Engineer: The binder covers a strand of the target, along with the helices and loops beside it. The target is a NifU N-terminal domain-containing protein of the NIF system for FeS cluster assembly.

Target sequence: MNEVKSLMIKSGYSDKAIDYYLQKINVGELKDPSVKVIYTGPCGDTMEIFLEISSNVIEDAKFQAIGCAGAFVSGSALMEMIKGKTLEQSEKIHEMNVIDDLGGIPEAKIHCACLAVRTLRMAIEKFKGSEFHPGTVYKPQ

Starting 64-residue binder: MKYVVTIPFEGADDALHVDRSGPQVLPILRRQLESKAREGYTVKSHTTDDEDVLRIIREVFENQ

Predicted complex (target, then binder):
């Protein structure tokens, strides 16, 4: 019996959220991303998002994190939701969309969905900023 | 170096999870553990053999 799975069930995570965590869906990094961003939220949870972007579409997305399980499942869901979407479509995603996609997370962990959405928006803004500075080219590692 | 660590706390349904690469993990982890210690939590268990992580846990929770 997986002790982490039991703890997440008791905490109120949905089956989908637990599956995302156990399978580490979208956890990792991209070798040569179009952009990457790291953000630490007010609670101290830290997320790093890696995006591969081509022709205004997110082709691939991965993340790494330090924080609660809520941060990991929110990151997993958000990265899955944005693959194949335009930057504009991805910018419209709100934390409640992530929570709804997961099928529910503990109320105390709603801020983790906010963390993921905030980090994504920062990554998109960073990517757009590198396109609008013709005298300085920024290429994230 | 990639760190994959899970640290559940006594009396809580909460745990600290790490899945991230790079040496910057250790100072971030220390700050998170120090915050939990200030809130009165103690470590229930951990999933790591990493000597640097084990030392941080010991320094934050066992050295008082």
């Amino acid at each position: 019996m997986n002790e982490v799975k039991s703890l997440m069930i008791k905490s109120g995570y949905s089956d989908k959220a637990i599956d995302y965590y156990l399978q580490k869906i979208n956890v990792g990094e991209l070798k040569d991303p179009s952009v990457k961003v790291i953000y630490t939220g007010p609670c101290g949870d830290t997320m790093e998002i890696f995006l591969e972007i081509s022709s205004n579409v997110i082709e691939d997305a991965k993340f790494q994190a330090i924080g609660c399980a809520g941060a990991f499942v929110s990151g997993s869901a958000l990265m899955e939701m944005i693959k194949g979407k335009t930057l504009e479509q991805s910018e419209k995603i709100h934390e409640m969309n992530v929570i709804d996609d997961l099928g529910g997370i503990p109320e105390a962990k709603i801020h983790c969905a906010c963390l993921a959405v905030r980090t994504l928006r920062m990554a998109i803004e960073k990517f757009k900023g590198s396109e609008f500075h013709p005298g300085t080219v920024y290429k994230p590692q | 170096m990639k760190y994959v660590v899970t640290i559940p706390f006594e009396g809580a349904d909460d745990a600290l999870h790490v899945d991230r690469s790079g040496p910057q993990v250790l100072p971030i982890l220390r700050r998170q553990l120090e915050s939990k210690a200030r809130e009165g939590y103690t470590v229930k268990s951990h999933t790591t053999d990493d000597e640097d992580v084990l030392r941080i846990i010991r320094e934050v929770f066992e050295n008082q």

Analyst: Every structure and outcome here is computed, with no experimental check. The binder's second strand pairs with the target backbone at A65 and G67, and its first helix lies over target I66. Each mutant alters the binder and is compared with the template, the best design so far.

Engineer: Binder I28, in that helix, rests against target T46 and I66. I'm worried I28F might wreck binding. Should I be?

Analyst: Yes, binding is predicted to worsen. The ring keeps I66 but loses T46, suggesting that branched isoleucine fits this spot better.

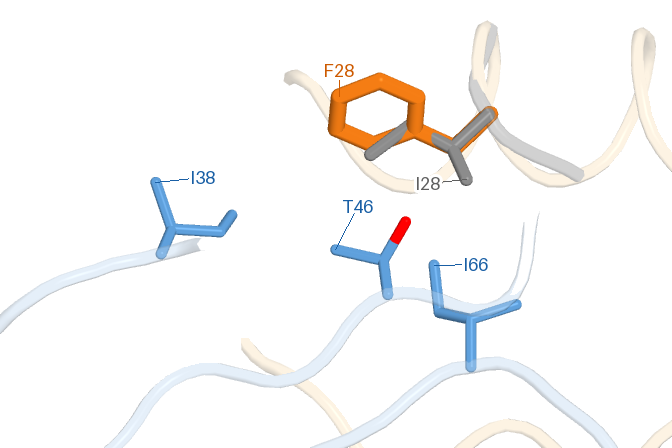
I28F near target I38, T46 and I66, with the old side chain gray, the new one orange and target residues blue. In every panel, a dashed line is a polar contact in that particular model; the text follows the consensus of the predictions, so the two can differ.

Engineer: On the pairing strand, R20 forms a salt bridge with target E48 and touches Q64 and I66, while S21 hydrogen-bonds to E29 and Q64. In the model, does R20Q/S21Y tighten or loosen the complex?

Analyst: It loosens the modelled complex, and no reliable placement emerges. Lost charge or added bulk could be responsible; the pair doesn't separate them.

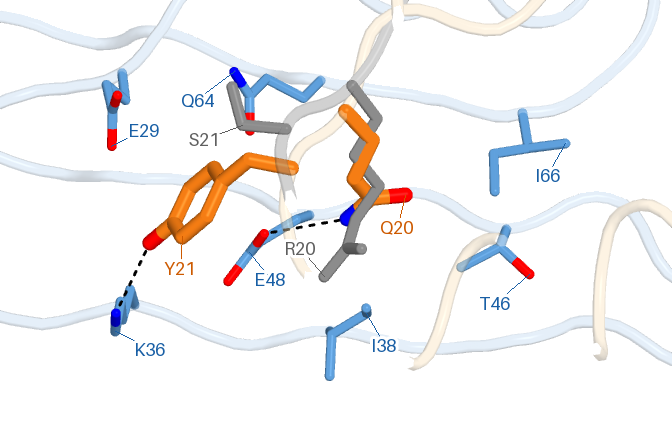
R20Q/S21Y with target E29, E48, Q64 and I66.

Engineer: Back at I28, against target T46 and I66, what's the binding outcome of I28W?

Analyst: A predicted reduction, with the binder's position uncertain. Both aromatics fare worse than isoleucine, so room is probably limited.

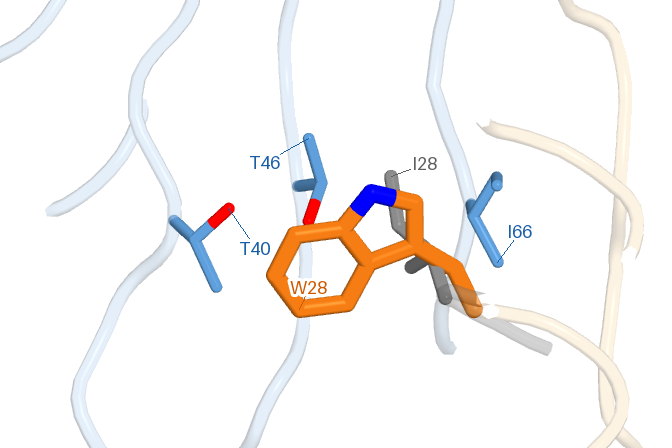
I28W with target T40, T46 and I66.

Engineer: D19 makes a salt bridge with target K24, touches V27 and F72, and pairs with the A65 backbone. Consider D19S. Does it raise, lower or preserve binding?

Analyst: Lowers it, by prediction, leaving no trustworthy geometry to inspect. Serine is short and neutral, so it presumably can't replace the charge pairing with K24.

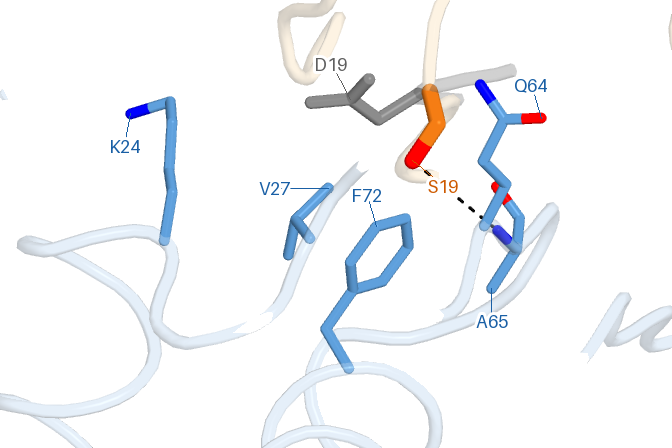
D19S with target K24, V27, A65 and F72.

Engineer: In the binder's loop, D14 bridges to target K109, and A15 grazes L7, G67 and C68. Does D14G/A15G reduce affinity?

Analyst: Yes, predicted affinity decreases. The glycines make only faint contact, and binder D13 takes over K109 while losing its backbone hydrogen bond to target S11. The loop may become too flexible.

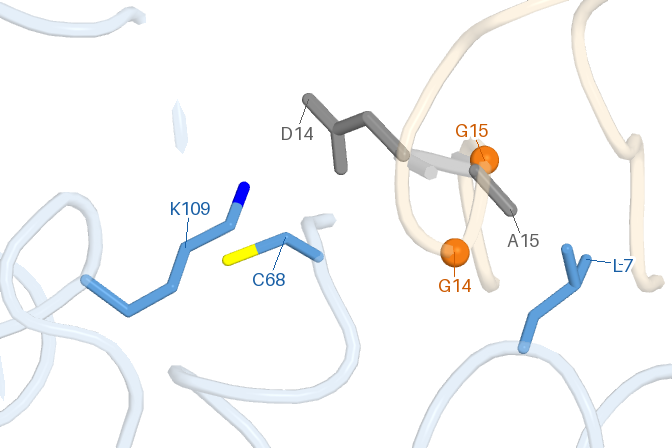
D14G/A15G with target L7, C68 and K109.

Engineer: P8, on the binder's first strand, has no lasting target contact. Can you tell me whether P8F damages the interface?

Analyst: No, it's predicted to benefit binding greatly. The ring settles against E3, V4 and L7 on a target helix, probably burying nonpolar surface that proline left uncovered. This mutant becomes the template.

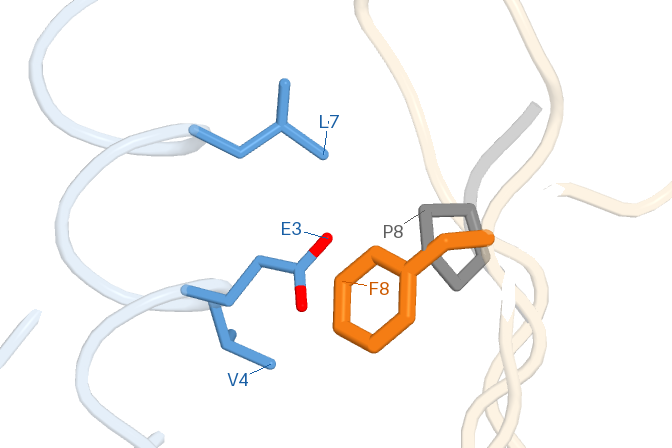
P8F with target E3, V4 and L7.

Engineer: Loop residue D13 reaches target S11 through a backbone hydrogen bond. H17 nestles among V4, Y21, C68, A69 and F72, hydrogen-bonding to Y21 and the G67 backbone. Should I worry about D13N/H17Y?

Analyst: No, it seems to leave predicted binding alone, so the template stays. Only the hydrogen bond to Y21 disappears. Filling this pocket with a ring may matter more than that bond.

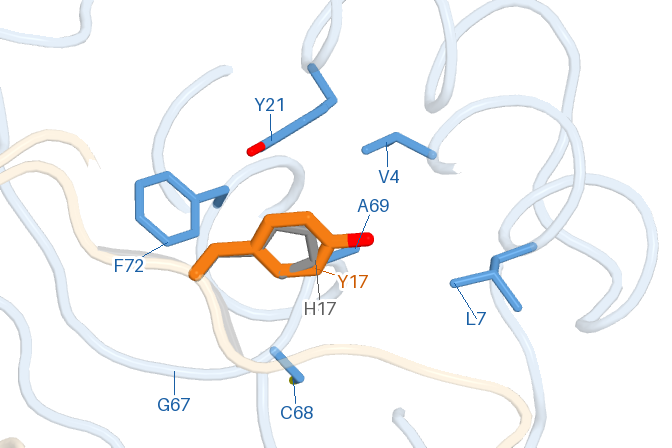
H17Y with target V4, Y21, C68, A69 and F72.

Engineer: D50, in a loop, and I56, in the second helix, have no regular contact with the target. Does D50V/I56V tighten or loosen the complex?

Analyst: Neither; the modelled complex is about as stable. The valines don't engage the target either, which likely explains it.

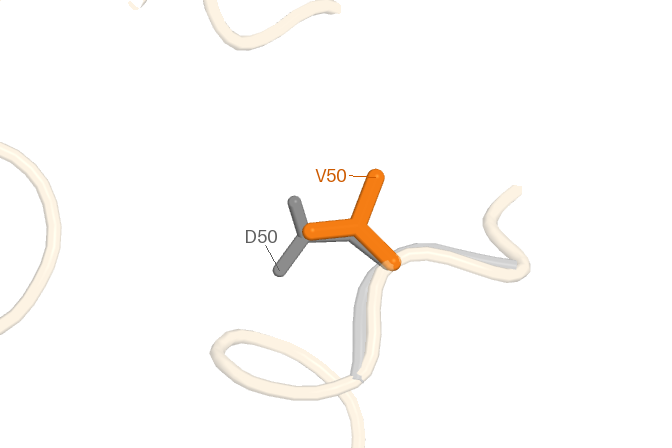
D50V, with no target residue close enough to draw.

Engineer: Binder K44, on the third strand, forms a salt bridge with target E3. What's the outcome of K44Y?

Analyst: No meaningful shift in predicted binding. Tyrosine lies against E3 and hydrogen-bonds to it, apparently an even trade for the charge pair.

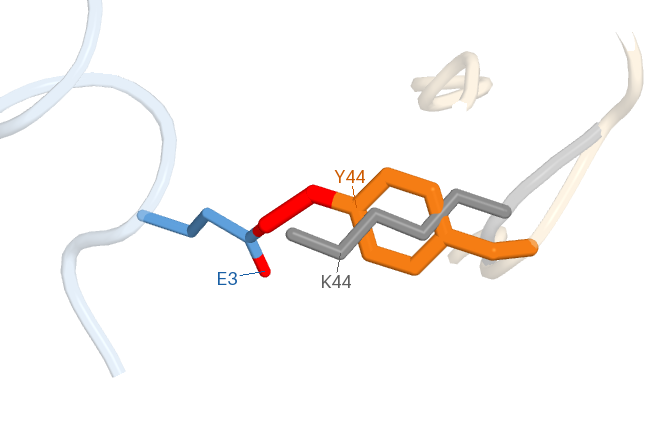
K44Y with target E3.

Engineer: Loop residue A15 only brushes target L7, G67 and C68. Does A15K raise, lower or preserve binding?

Analyst: Lowers it sharply in the model. Lysine reaches target V4 and hydrogen-bonds to Y21, while binder H17 loses V4, C68 and its own bond to Y21. The long side chain seems to crowd histidine's pocket, so new contacts come at a neighbour's expense.

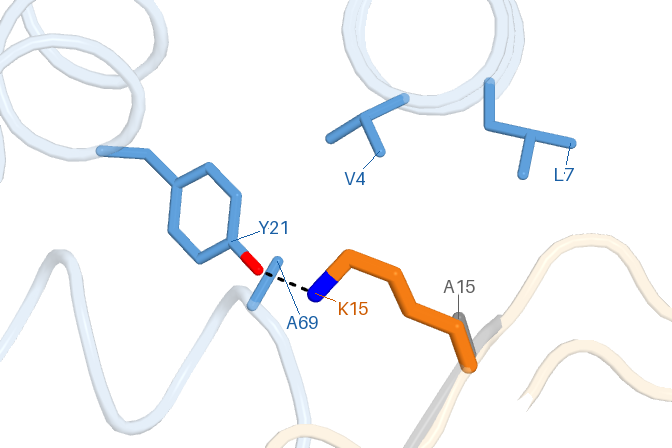
A15K with target V4, L7, Y21 and A69.

Engineer: D13 has its backbone bond to target S11, and D19 its salt bridge to K24 beside V27 and F72. Does D13K/D19E reduce affinity?

Analyst: No, computed affinity seems steady. The S11 bond survives, and glutamate keeps aspartate's contacts while also leaning on K24. Set beside D19S, that suggests the negative charge matters more than its exact reach.

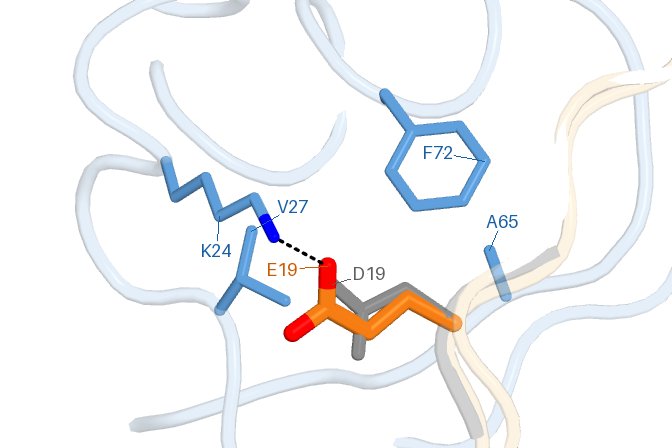
D19E with target K24, V27, A65 and F72.

Engineer: V25, in the first helix, touches target I66. Does V25Y damage the interface?

Analyst: Yes, predicted binding suffers badly. Tyrosine still touches I66, and binder R20 gains contact with A65, so the contacts don't explain the drop. The ring may be too bulky here.

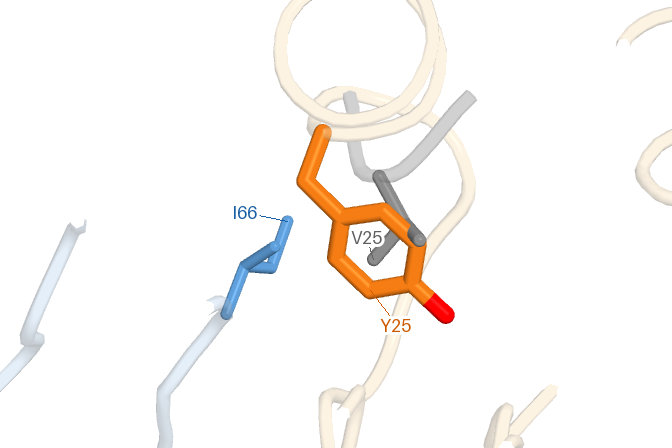
V25Y with target I66.

Engineer: Returning to D13 and its bond with target S11, could D13T wreck binding?

Analyst: No, predicted binding stays about level. The bond persists, as with asparagine and lysine, presumably because it uses the binder's backbone.

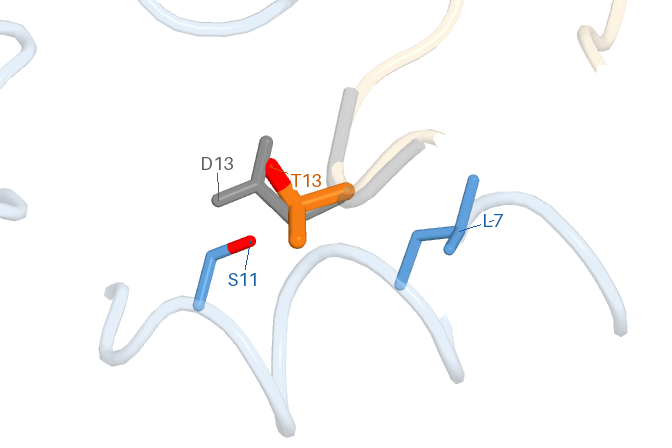
D13T with target L7 and S11.

Engineer: V18, on the pairing strand, sits against target I66. Does V18W tighten or loosen the complex?

Analyst: It loosens the modelled complex severely, with no dependable arrangement left. Tryptophan probably can't fit where the strands meet.

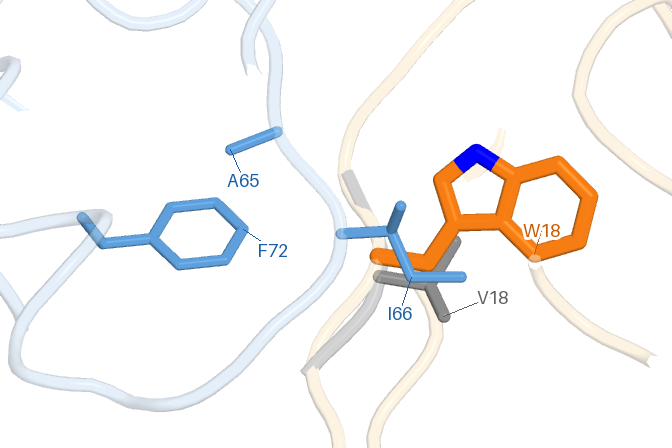
V18W with target A65, I66 and F72.

Engineer: A15 skims target L7, G67 and C68, and S21 hydrogen-bonds to E29 and Q64. What's the outcome of A15P/S21E?

Analyst: A reduction in predicted binding. Proline meets L7, and binder D13 trades S11 for L7 and a salt bridge with target K10. Glutamate keeps the backbone bond to Q64 but loses serine's side-chain bonds and sits near negative E29. Repulsion or the altered loop could each contribute.

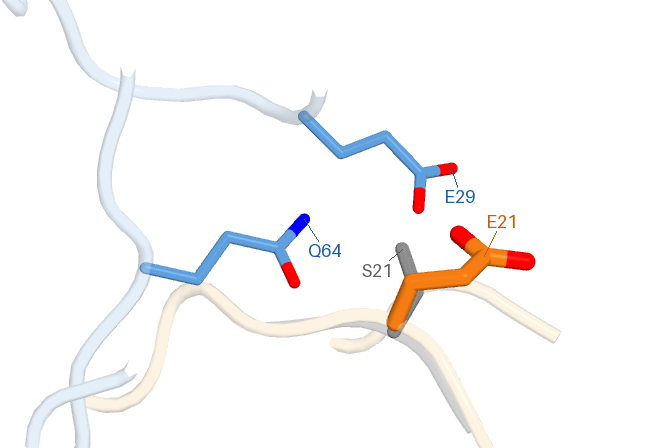
S21E with target E29 and Q64.

Engineer: Consider S21W alone, replacing that serine bonded to target E29 and Q64. Does it raise, lower or preserve binding?

Analyst: Lowers it greatly, by prediction. Tryptophan spreads across target I38, T46, M47, E48, Q64 and A65, while binder K2 gains E29 and L29 gains I66. But serine's hydrogen bonds vanish, and binder R20 loses E48 and I66. Broad contact apparently can't repay that disruption.

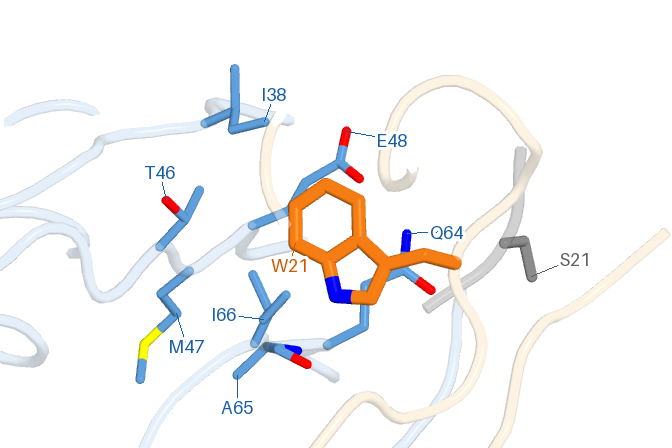
S21W with target I38, T46, M47, E48, Q64 and A65.

Engineer: V18 touches target I66, and R20 bridges to E48 while lying along Q64 and I66. Does V18A/R20Y reduce affinity?

Analyst: No, predicted affinity holds steady. Alanine still reaches I66. Tyrosine hydrogen-bonds to E48 and adds I38 and A65 to arginine's contacts. The salt bridge looks replaceable, though a gain at one position could mask a loss at the other.

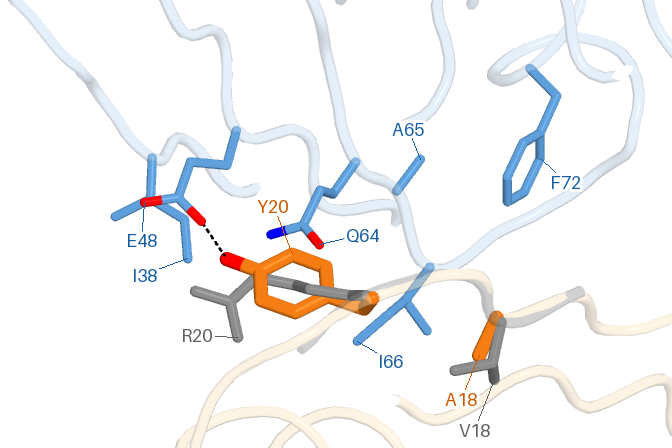
V18A/R20Y with target I38, E48, Q64, A65 and I66.

Engineer: K2, on the first strand, has no consistent target contact. In the template, Q32 on the first helix touches target G44 and hydrogen-bonds to its backbone. Does K2H/Q32R damage the interface?

Analyst: No, predicted binding benefits, and both mutations join the template. Histidine just grazes target Q64. Arginine stays against G44, swapping the hydrogen bond for a salt bridge with D45. That charge pairing is a plausible cause, but neither mutation appears alone.

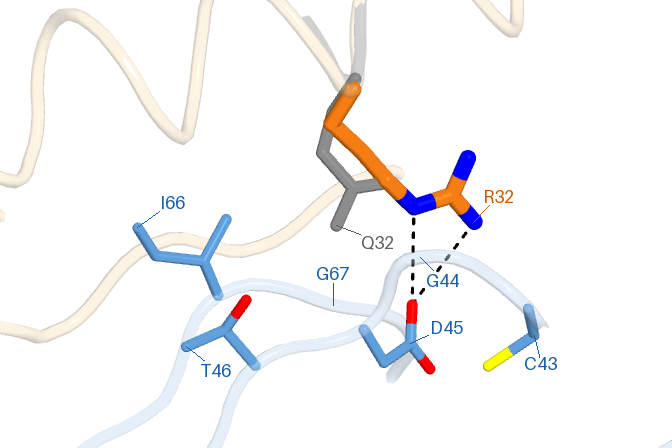
Q32R with target G44, D45 and T46.

Engineer: R20 still has its salt bridge to target E48 and its contacts with Q64 and I66. I'm worried about R20M. Should I be?

Analyst: No, it's predicted to enhance binding, and it carries forward. Methionine gives up E48 but lies across I38, Q64, A65 and I66. A flexible nonpolar chain probably suits this largely hydrophobic patch better than a charged one.

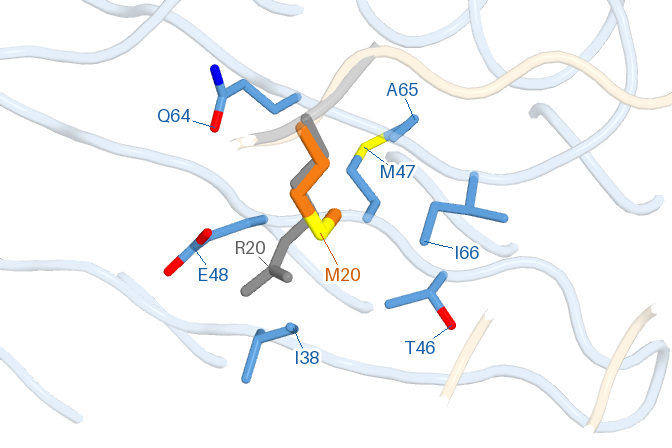
R20M with target I38, E48, Q64, A65 and I66.

Engineer: Which design comes out best overall?

Analyst: The one carrying K2H/P8F/R20M/Q32R. It has a confidently modelled interface and is predicted to bind far better than the start.

Final sequence: MHYVVTIFFEGADDALHVDMSGPQVLPILRRRLESKAREGYTVKSHTTDDEDVLRIIREVFENQ

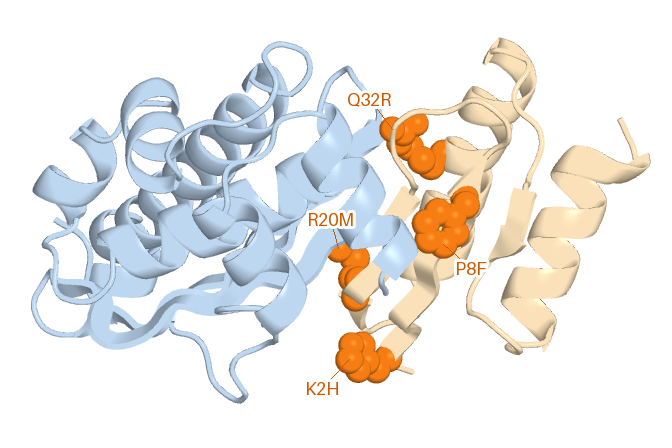
The final complex, with the target pale blue, the binder pale orange and side chains that differ from the start as orange spheres.

Engineer: So what does this target want from a binder?

Analyst: The predictions favor a strand paired with target A65 and G67, carrying a ring at binder position 17 for the pocket by Y21 and F72, an acid at 19 for K24, and a small hydrogen-bonding serine at 21 for E29 and Q64. They favor hydrophobic cover from phenylalanine at 8, over target V4 and L7, and methionine at 20, over I38 and I66. Around the edges, the favored design pairs binder D14 with target K109, R32 with D45 and K44 with E3, though tyrosine serves equally at 44. Position 13 accepts varied side chains.

The predictions also favor compact aliphatic residues at binder positions 18, 25 and 28, around target I66, and alanine at 15. Avoid aromatics at 18, 25 and 28, bulk at 21, lysine at 15 and losing the acid at 19. Be wary of putting an acid beside target E29 or a glycine pair in the binder's loop.